# Antibody Fv variants against a DUF5348 domain-containing protein

The target is a DUF5348 domain-containing protein from Paenibacillaceae, possibly just one domain of it, and the binder is an antibody Fv.

Target sequence: MLLLKLLSEPAHFKQAYEERWLIAVYKDSCLVEDGYPIEMFNSNTVKIAGTYYFVEECKFEGRLVIRQTSHSTIAQKTLA

Starting design: VH: QITLKESGPTLVKPTQTLTLTCTVSGFSLTSSLMHWIRQPPGKALEWLGVIKPSGKTHYNAAFMSRLTITKDNSKNQVVLTMNNMDPVDTATYYCARNQGPMPALYYWGQGTLVTVSS VL: DIQMTQSPSSLSASVGDRVTITCKASQDILGNLAWYQQKPGKAPKLLIYDASDRATGVPDRFSGSGYGTDFTFTISSLQPEDIATYFCQQLDTNPYTFGQGTKLEIK

Backbone model:
């Protein structure tokens, strides 16, 4: 199951940081970063995968992937 | 080469308005956070405020009622205006810049001493 | 506002000594801490950002550590040119407050 959220307020960044959400970063409508959690943030910047991004220049989409077993086979769910 | 330089009056009388200009070169104000900081003689640094690439500002609440920071991107100027100056506002005033979005003041102007005295 | 408390407020040490300065935040700031060196009559110079990362061109003898509220700045072997006042700054929450400073002198 996939939870998706646009991060637009300090509380959203805090939640995504604490819950280890994976972040997609868009700048000028182009995807520039995807698939890493927030390392650090403040009111102006977010650090992801060693790179700082301005909050006001970028769109940040957080996702939390809750892994689910597809169906009952033994090999199938040592993968979850 | 990145440079920042503060300019403006060095002597201001109590109750007057201070206007300081930070003139920059080597980067664009459209991609930079610009800060104003002051330091009373022999005392700690005091953060005054920031102006963002968009032109939005955040001020230290202790100064917010009399502090304005503006900029002109085409003139490479950031302007500090502080109303109702008092002798306790005597300090060296600095402008400073982040390196890109990194949250630290990587570049500083030389500072300008402003004395508030009758 | 987040208060930043530095210790000690001043110290004297000999060339070659290890020097340690601490900075305590009144609330959790993660790793959003910078350390600056300020020599008399000069603007501050950034030494450390993100609590532990050295700025470009800063010698290896300068280091920082910490996370949350308790931060440490260390000079591993004091040099004569390190006479200065050192400041921490939090960059977590506006206003981005500074510590009161630590004046370092050579014996």
């Amino acid at each position: 199951m996939l939870l998706l959220k646009l991060l637009s307020e300090p509380a959203h960044f805090k939640q995504a940081y604490e819950e280890r959400w994976l972040i997609a970063v868009y700048k000028d409508s182009c995807l520039v970063e995807d698939g890493y959690p927030i390392e650090m943030f403040n009111s102006n910047t977010v650090k992801i995968a060693g790179t700082y991004y301005f909050v006001e220049e970028c769109k940040f989409e957080g996702r939390l992937v809750i892994r689910q077993t597809s169906h009952s086979t033994i090999a199938q769910k040592t993968l979850a | 080469q990145i440079t920042l330089k503060e300019s403006g009056p060095t002597l201001v009388k109590p109750t007057q308005t201070l206007t300081l200009t930070c003139t920059v070169s080597g980067f664009s104000l459209t991609s930079s956070l610009m800060h104003w900081i002051r330091q009373p003689p022999g005392k700690a640094l005091e953060w005054l405020g920031v102006i963002k690439p968009s032109g939005k500002t955040h001020y230290n609440a202790a100064f917010m009622s009399r502090l304005t920071i503006t900029k002109d991107n085409s003139k490479n100027q950031v302007v500090l205006t502080m109303n109702n100056m008092d002798p306790v506002d005597t300090a060296t005033y600095y402008c400073a810049r982040n390196q890109g979005p990194m949250p630290a003041l990587y570049y500083w102007g030389q500072g300008t001493l402003v004395t508030v005295s009758s | 506002d987040i208060q930043m408390t530095q210790s000690p407020s001043s110290l004297s040490a000999s060339v070659g000594d290890r020097v340690t300065i601490t900075c305590k935040a009144s609330q959790d700031i993660l790793g959003n801490l910078a350390w600056y060196q300020q020599k008399p009559g000069k603007a501050p110079k950034l030494l450390i950002y993100d609590a532990s990362d050295r700025a470009t061109g800063v010698p290896d003898r300068f280091s920082g550590s910490g996370y949350g509220t308790d931060f440490t700045f260390t000079i591993s072997s004091l040099q004569p040119e390190d006479i200065a006042t050192y400041f921490c700054q939090q960059l977590d929450t506006n206003p981005y407050t500074f510590g009161q400073g630590t004046k370092l002198e050579i014996k």

The structures and binding changes described here all come from computer prediction rather than laboratory measurement. Numbering runs sequentially along each chain, and binder residues carry a VH or VL label.

The starting Fv sits mainly against the target's strands and their adjoining loops. In CDR-H3, VH P101, M102 and P103 gather around target Y52, with VH P101 also reaching target Y53 and F54. VH L33 rests against target N44 and F54. In CDR-H2, VH K52 hydrogen-bonds to target N44 and lies against target E56, which also forms hydrogen bonds with VH S54.

On the light-chain side, VL L30 covers target Y17, M40 and F41, while VL D50 meets target M40, K47 and Y52. Hydrogen bonds link VL N32 to the backbone of target F41, VL Y67 to target Y17, the VL L91 backbone to target N42, and VL Y96 to target S43 and N44.

## 1. VH P103G

VH P103G, in CDR-H3, is predicted to bind far more weakly than the starting design. The proline lies against target Y52, whereas the glycine mutant cannot be placed reliably on the target, so its contacts cannot be read. Glycine removes both the ring's surface and its restraint on the backbone, and either loss could matter.

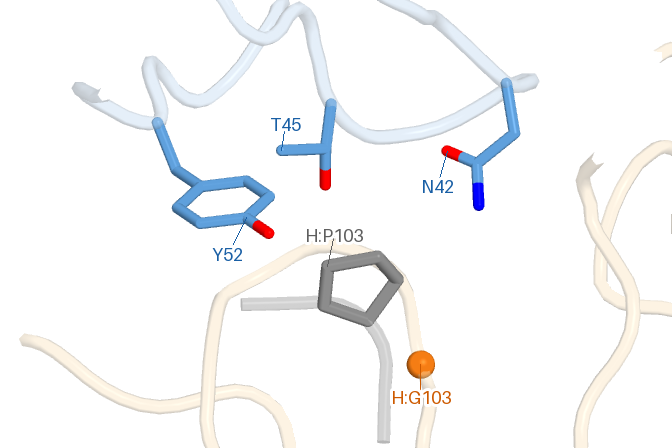
VH P103G is shown with target N42, T45 and Y52, with the old side chain in gray, the new residue in orange and the target's residues in blue. Each close-up shows one of several predicted models, with close polar atoms joined by dashes; a bond that most other predictions lack is treated as absent in the text.

## 2. VH M102I

Next door, VH M102I is predicted to be tolerated, ranking about level with the start, which remains the running best. Methionine leans on target Y52, while the shorter, branched isoleucine only grazes it. This particular contact seems to contribute little.

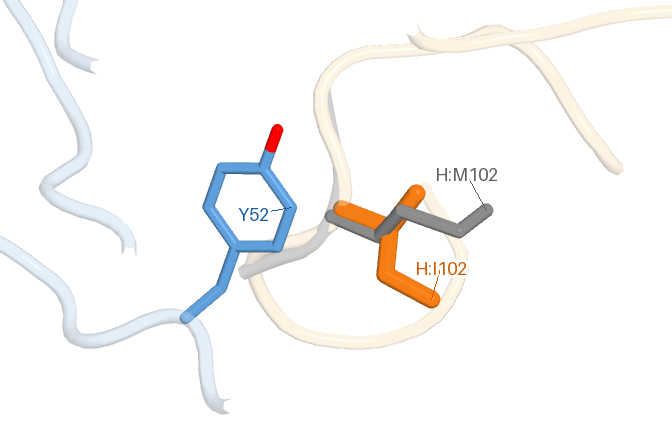
VH M102I is shown beside target Y52.

## 3. VH H58D

The CDR-H2 edit VH H58D ranks higher and becomes the running best. Histidine has no consistent contact with the target, and aspartate only brushes target N44. A smaller, negatively charged side chain may suit the local surroundings, but the contacts do not explain the gain.

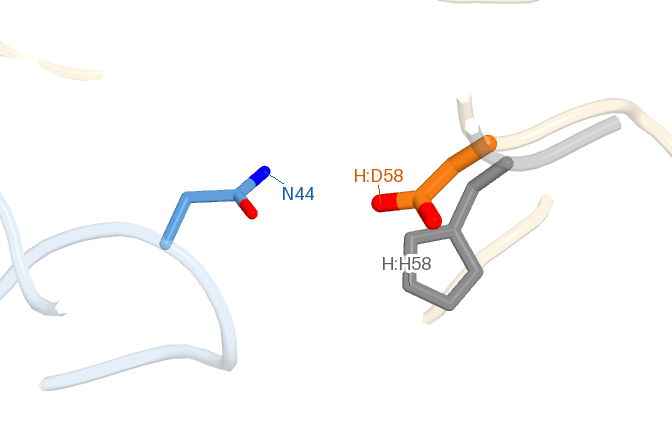
VH H58D is shown with target N44.

## 4. VH P103E

VH P103E is predicted to be severely damaging and is not kept. Proline's contact with target Y52 disappears, and glutamate finds no lasting partner. Elsewhere, VH P101 comes away from target Y53, and VL D50 loses its packing against target Y52. The proline probably shapes CDR-H3 in a way that helps other residues settle onto this strand.

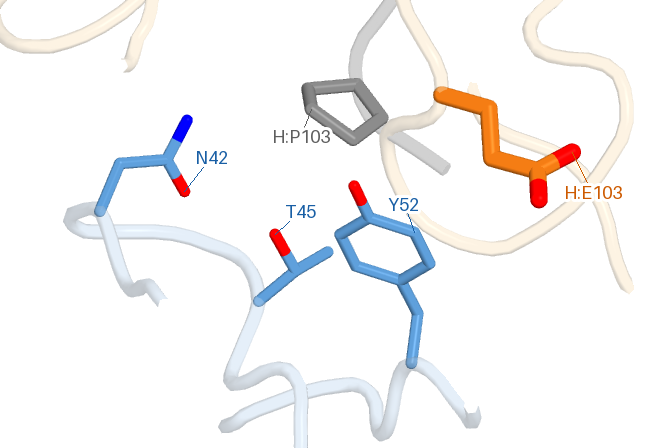
VH P103E is shown with target N42, T45 and Y52.

## 5. VL L30E

With VL L30E in CDR-L1, the design ranks far below the running best. Leucine nestles against target Y17 and F41, but the mutant yields no trustworthy arrangement of the complex. A likely reason is that this aromatic patch suits a nonpolar partner and offers little compensation for stripping water from a carboxylate.

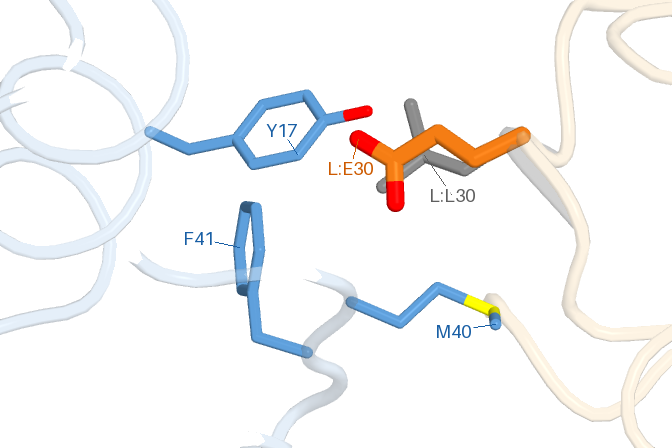
VL L30E is shown with target Y17, M40 and F41.

## 6. VL L91Y

VL L91Y, in CDR-L3, is predicted to bind more tightly and is carried forward alongside VH H58D. Both residues hydrogen-bond to target N42 through the backbone, and the other visible change is that VL N32 stops packing against target M40. No new target contact accounts for the improvement. The larger ring may instead support the surrounding binder loops.

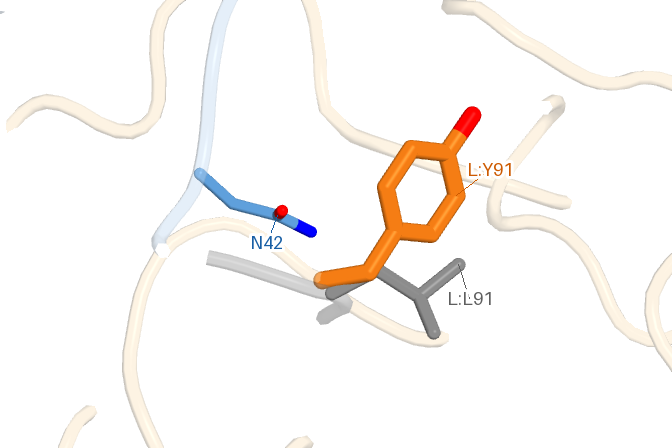
VL L91Y is shown beside target N42.

## 7. VL D50N

In CDR-L2, VL D50N is predicted to destabilize the complex greatly, so the aspartate stays. Asparagine keeps the hydrogen bond to target Y52 but loses the salt bridge to target K47 and the packing against target M40 and Y52. New contacts of VH P53 with target F54 and of VL N32 with target M40 do not compensate. Because the two side chains are nearly the same size, the missing negative charge is the likeliest cause.

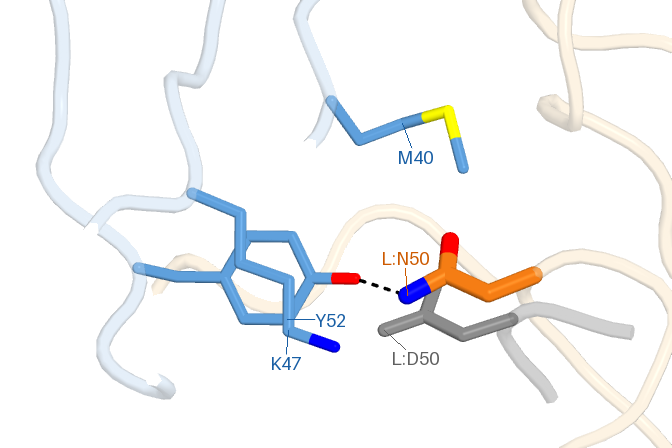
VL D50N is shown with target M40, K47 and Y52.

## 8. VH S54G

The CDR-H2 mutant VH S54G ranks lower and is set aside. The backbone hydrogen bond to target E56 survives, but the one from the serine side chain is gone, while VH P53 settles against target F54 and E56. A hydroxyl is a good donor to a carboxylate, and here it appears to be worth more than the extra packing.

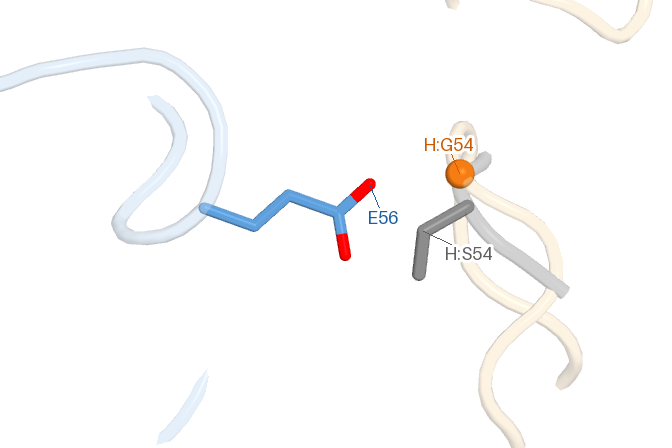
VH S54G is shown beside target E56.

## 9. VH P103M

Much weaker binding is predicted for VH P103M, leaving the running best unchanged. Methionine does reach the target, but at N42, N44 and T45 rather than Y52. As with glutamate, packing is lost between VH P101 and target Y53 and between VL D50 and target Y52. Tiny, charged and hydrophobic replacements all fare badly, which points to a need for proline's particular geometry.

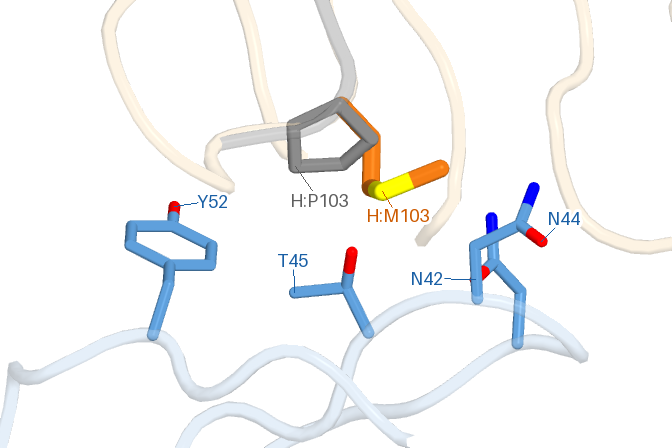
VH P103M is shown with target N42, N44, T45 and Y52.

## 10. VL N32W

VL N32W, in CDR-L1, is predicted to be damaging and is dropped. Tryptophan retains asparagine's hydrogen bond to the backbone of target F41 and spreads across target M40, F41, N42 and Y52. VH P101 also gains a backbone hydrogen bond to target T45. These added contacts do not explain the decline, though the bulky indole may fit awkwardly where a small amide sits comfortably.

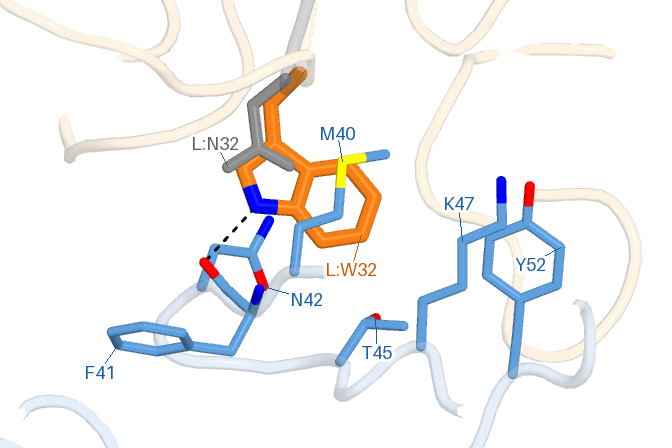
VL N32W is shown with target M40, F41, N42, T45, K47 and Y52.

## 11. VH P53L

VH P53L, in CDR-H2, is predicted to stabilize the complex and joins VH H58D and VL L91Y in the running best. Proline only skims target E56 and E57. Leucine presses against target F54 and E57 and makes a backbone hydrogen bond to target E56. The benefit plausibly comes both from a longer nonpolar side chain and from a backbone NH, which proline lacks.

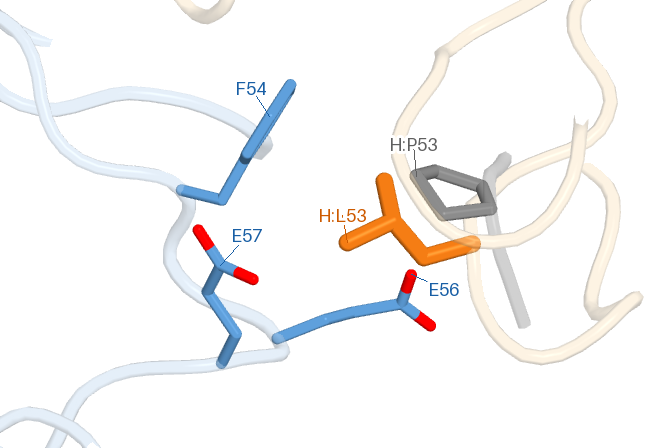
VH P53L is shown with target F54, E56 and E57.

## 12. VH P101L

The same substitution in CDR-H3, VH P101L, ranks far lower and is not kept. Leucine still meets target Y52 and F54 but gives up proline's contact with target Y53. VH K52 also loses its packing against target E56, while VL N32 regains target M40. The ring probably holds the loop in register along the aromatic stretch in a way that leucine cannot.

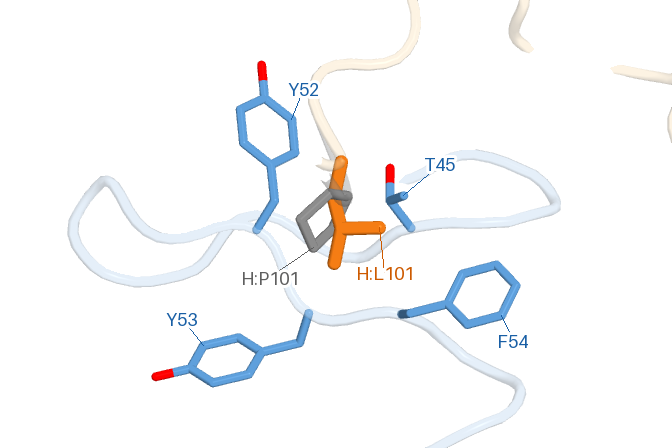
VH P101L is shown with target T45, Y52, Y53 and F54.

## 13. VL Y91A

VL Y91A is predicted to bind more weakly, so tyrosine remains in CDR-L3. The backbone hydrogen bond to target N42 persists, and VL N32 again rests on target M40. Leucine, tyrosine and alanine all make that bond, so its presence cannot explain their ranking. Tyrosine's advantage over both smaller residues fits a space-filling role within the binder.

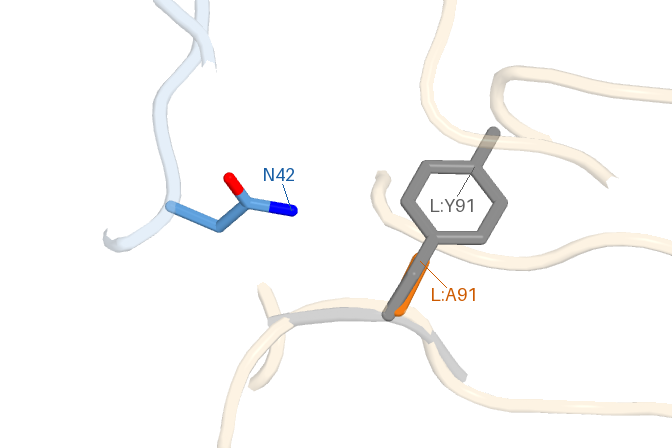
VL Y91A is shown beside target N42.

## 14. VH K52L

Predicted binding is essentially unchanged by VH K52L in CDR-H2, and the running best keeps its lysine. In this background the lysine already lacks its starting hydrogen bond to target N44 and simply lies against target E56, as leucine does. That suggests its positive charge adds little, despite the acidic neighbor.

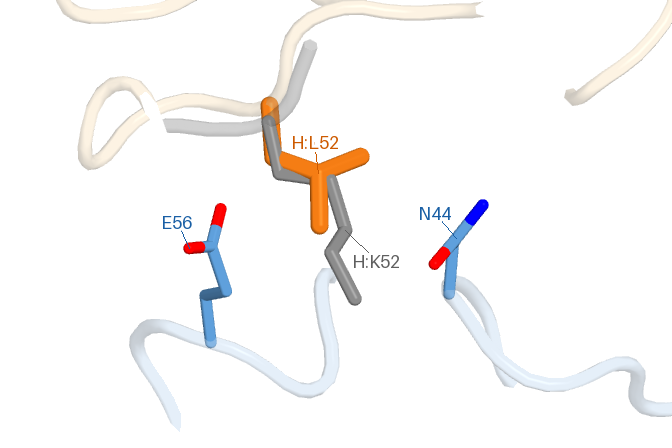
VH K52L is shown with target N44 and E56.

## 15. VH S31G

The CDR-H1 edit VH S31G is predicted to be tolerated, with no clear gain, and is not carried forward. Serine and glycine each make only glancing contact with target F54. At this edge of the interface the hydroxyl appears dispensable.

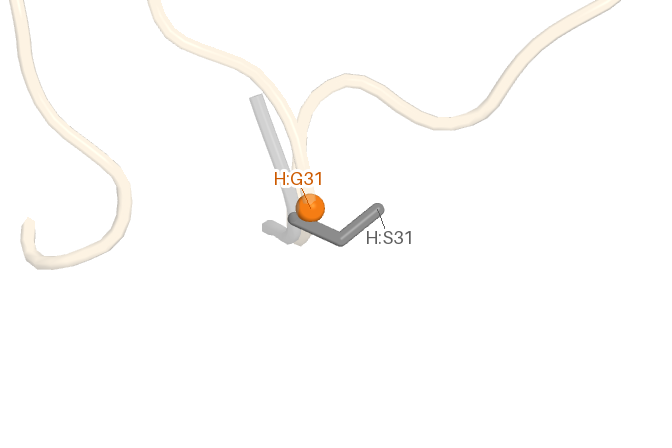
VH S31G is shown alone, with no target residue close enough to be drawn.

## The overall best design

The best design combines VH P53L+H58D with VL L91Y. It ranks far higher than the start, and its interface is predicted with confidence.

Final sequence: VH: QITLKESGPTLVKPTQTLTLTCTVSGFSLTSSLMHWIRQPPGKALEWLGVIKLSGKTDYNAAFMSRLTITKDNSKNQVVLTMNNMDPVDTATYYCARNQGPMPALYYWGQGTLVTVSS VL: DIQMTQSPSSLSASVGDRVTITCKASQDILGNLAWYQQKPGKAPKLLIYDASDRATGVPDRFSGSGYGTDFTFTISSLQPEDIATYFCQQYDTNPYTFGQGTKLEIK

CDR-H3 still sits on target Y52, Y53 and F54, now with VH L53 alongside at target F54, E56 and E57. The final model also shows VL D53 joining VL D50 in salt-bridging target K47, a contact that cannot be assigned to any one edit.

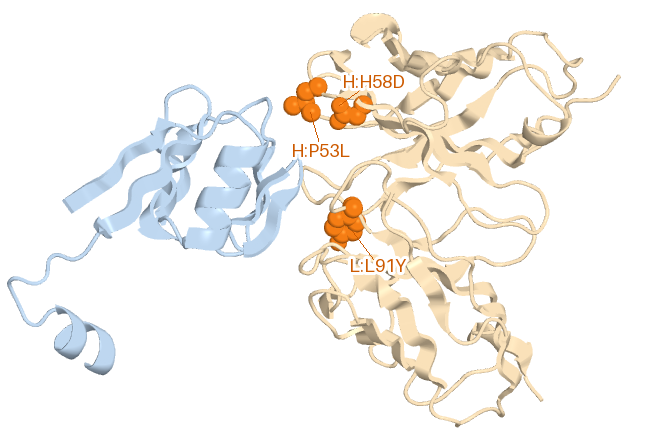
The whole final complex is shown with the target in pale blue, the binder in pale orange and the side chains that differ from the start as orange spheres.

## What this target wants from a binder

The predictions favor an interface centered on target Y52, Y53 and F54, met by prolines at VH 101 and VH 103. Around that core they favor a negatively charged aspartate at VL 50 facing target K47, and a nonpolar side chain such as leucine at VL 30 against target Y17 and F41. Every replacement tried at these positions carries a large predicted penalty.

In CDR-H2, the preferred arrangement is leucine at VH 53, reaching target F54, next to serine at VH 54, offering its hydroxyl to target E56. Aspartate at VH 58 and tyrosine at VL 91 are also predicted to be advantageous, although their target contacts do not reveal why. VH 31, 52 and 102 each tolerate the one substitution tried.

The changes to avoid, by these predictions, are replacing the CDR-H3 prolines, neutralizing VL 50, putting an acid at VL 30, trimming VH 54 or VL 91, and enlarging VL 32 to tryptophan, even though that residue touches more of the target.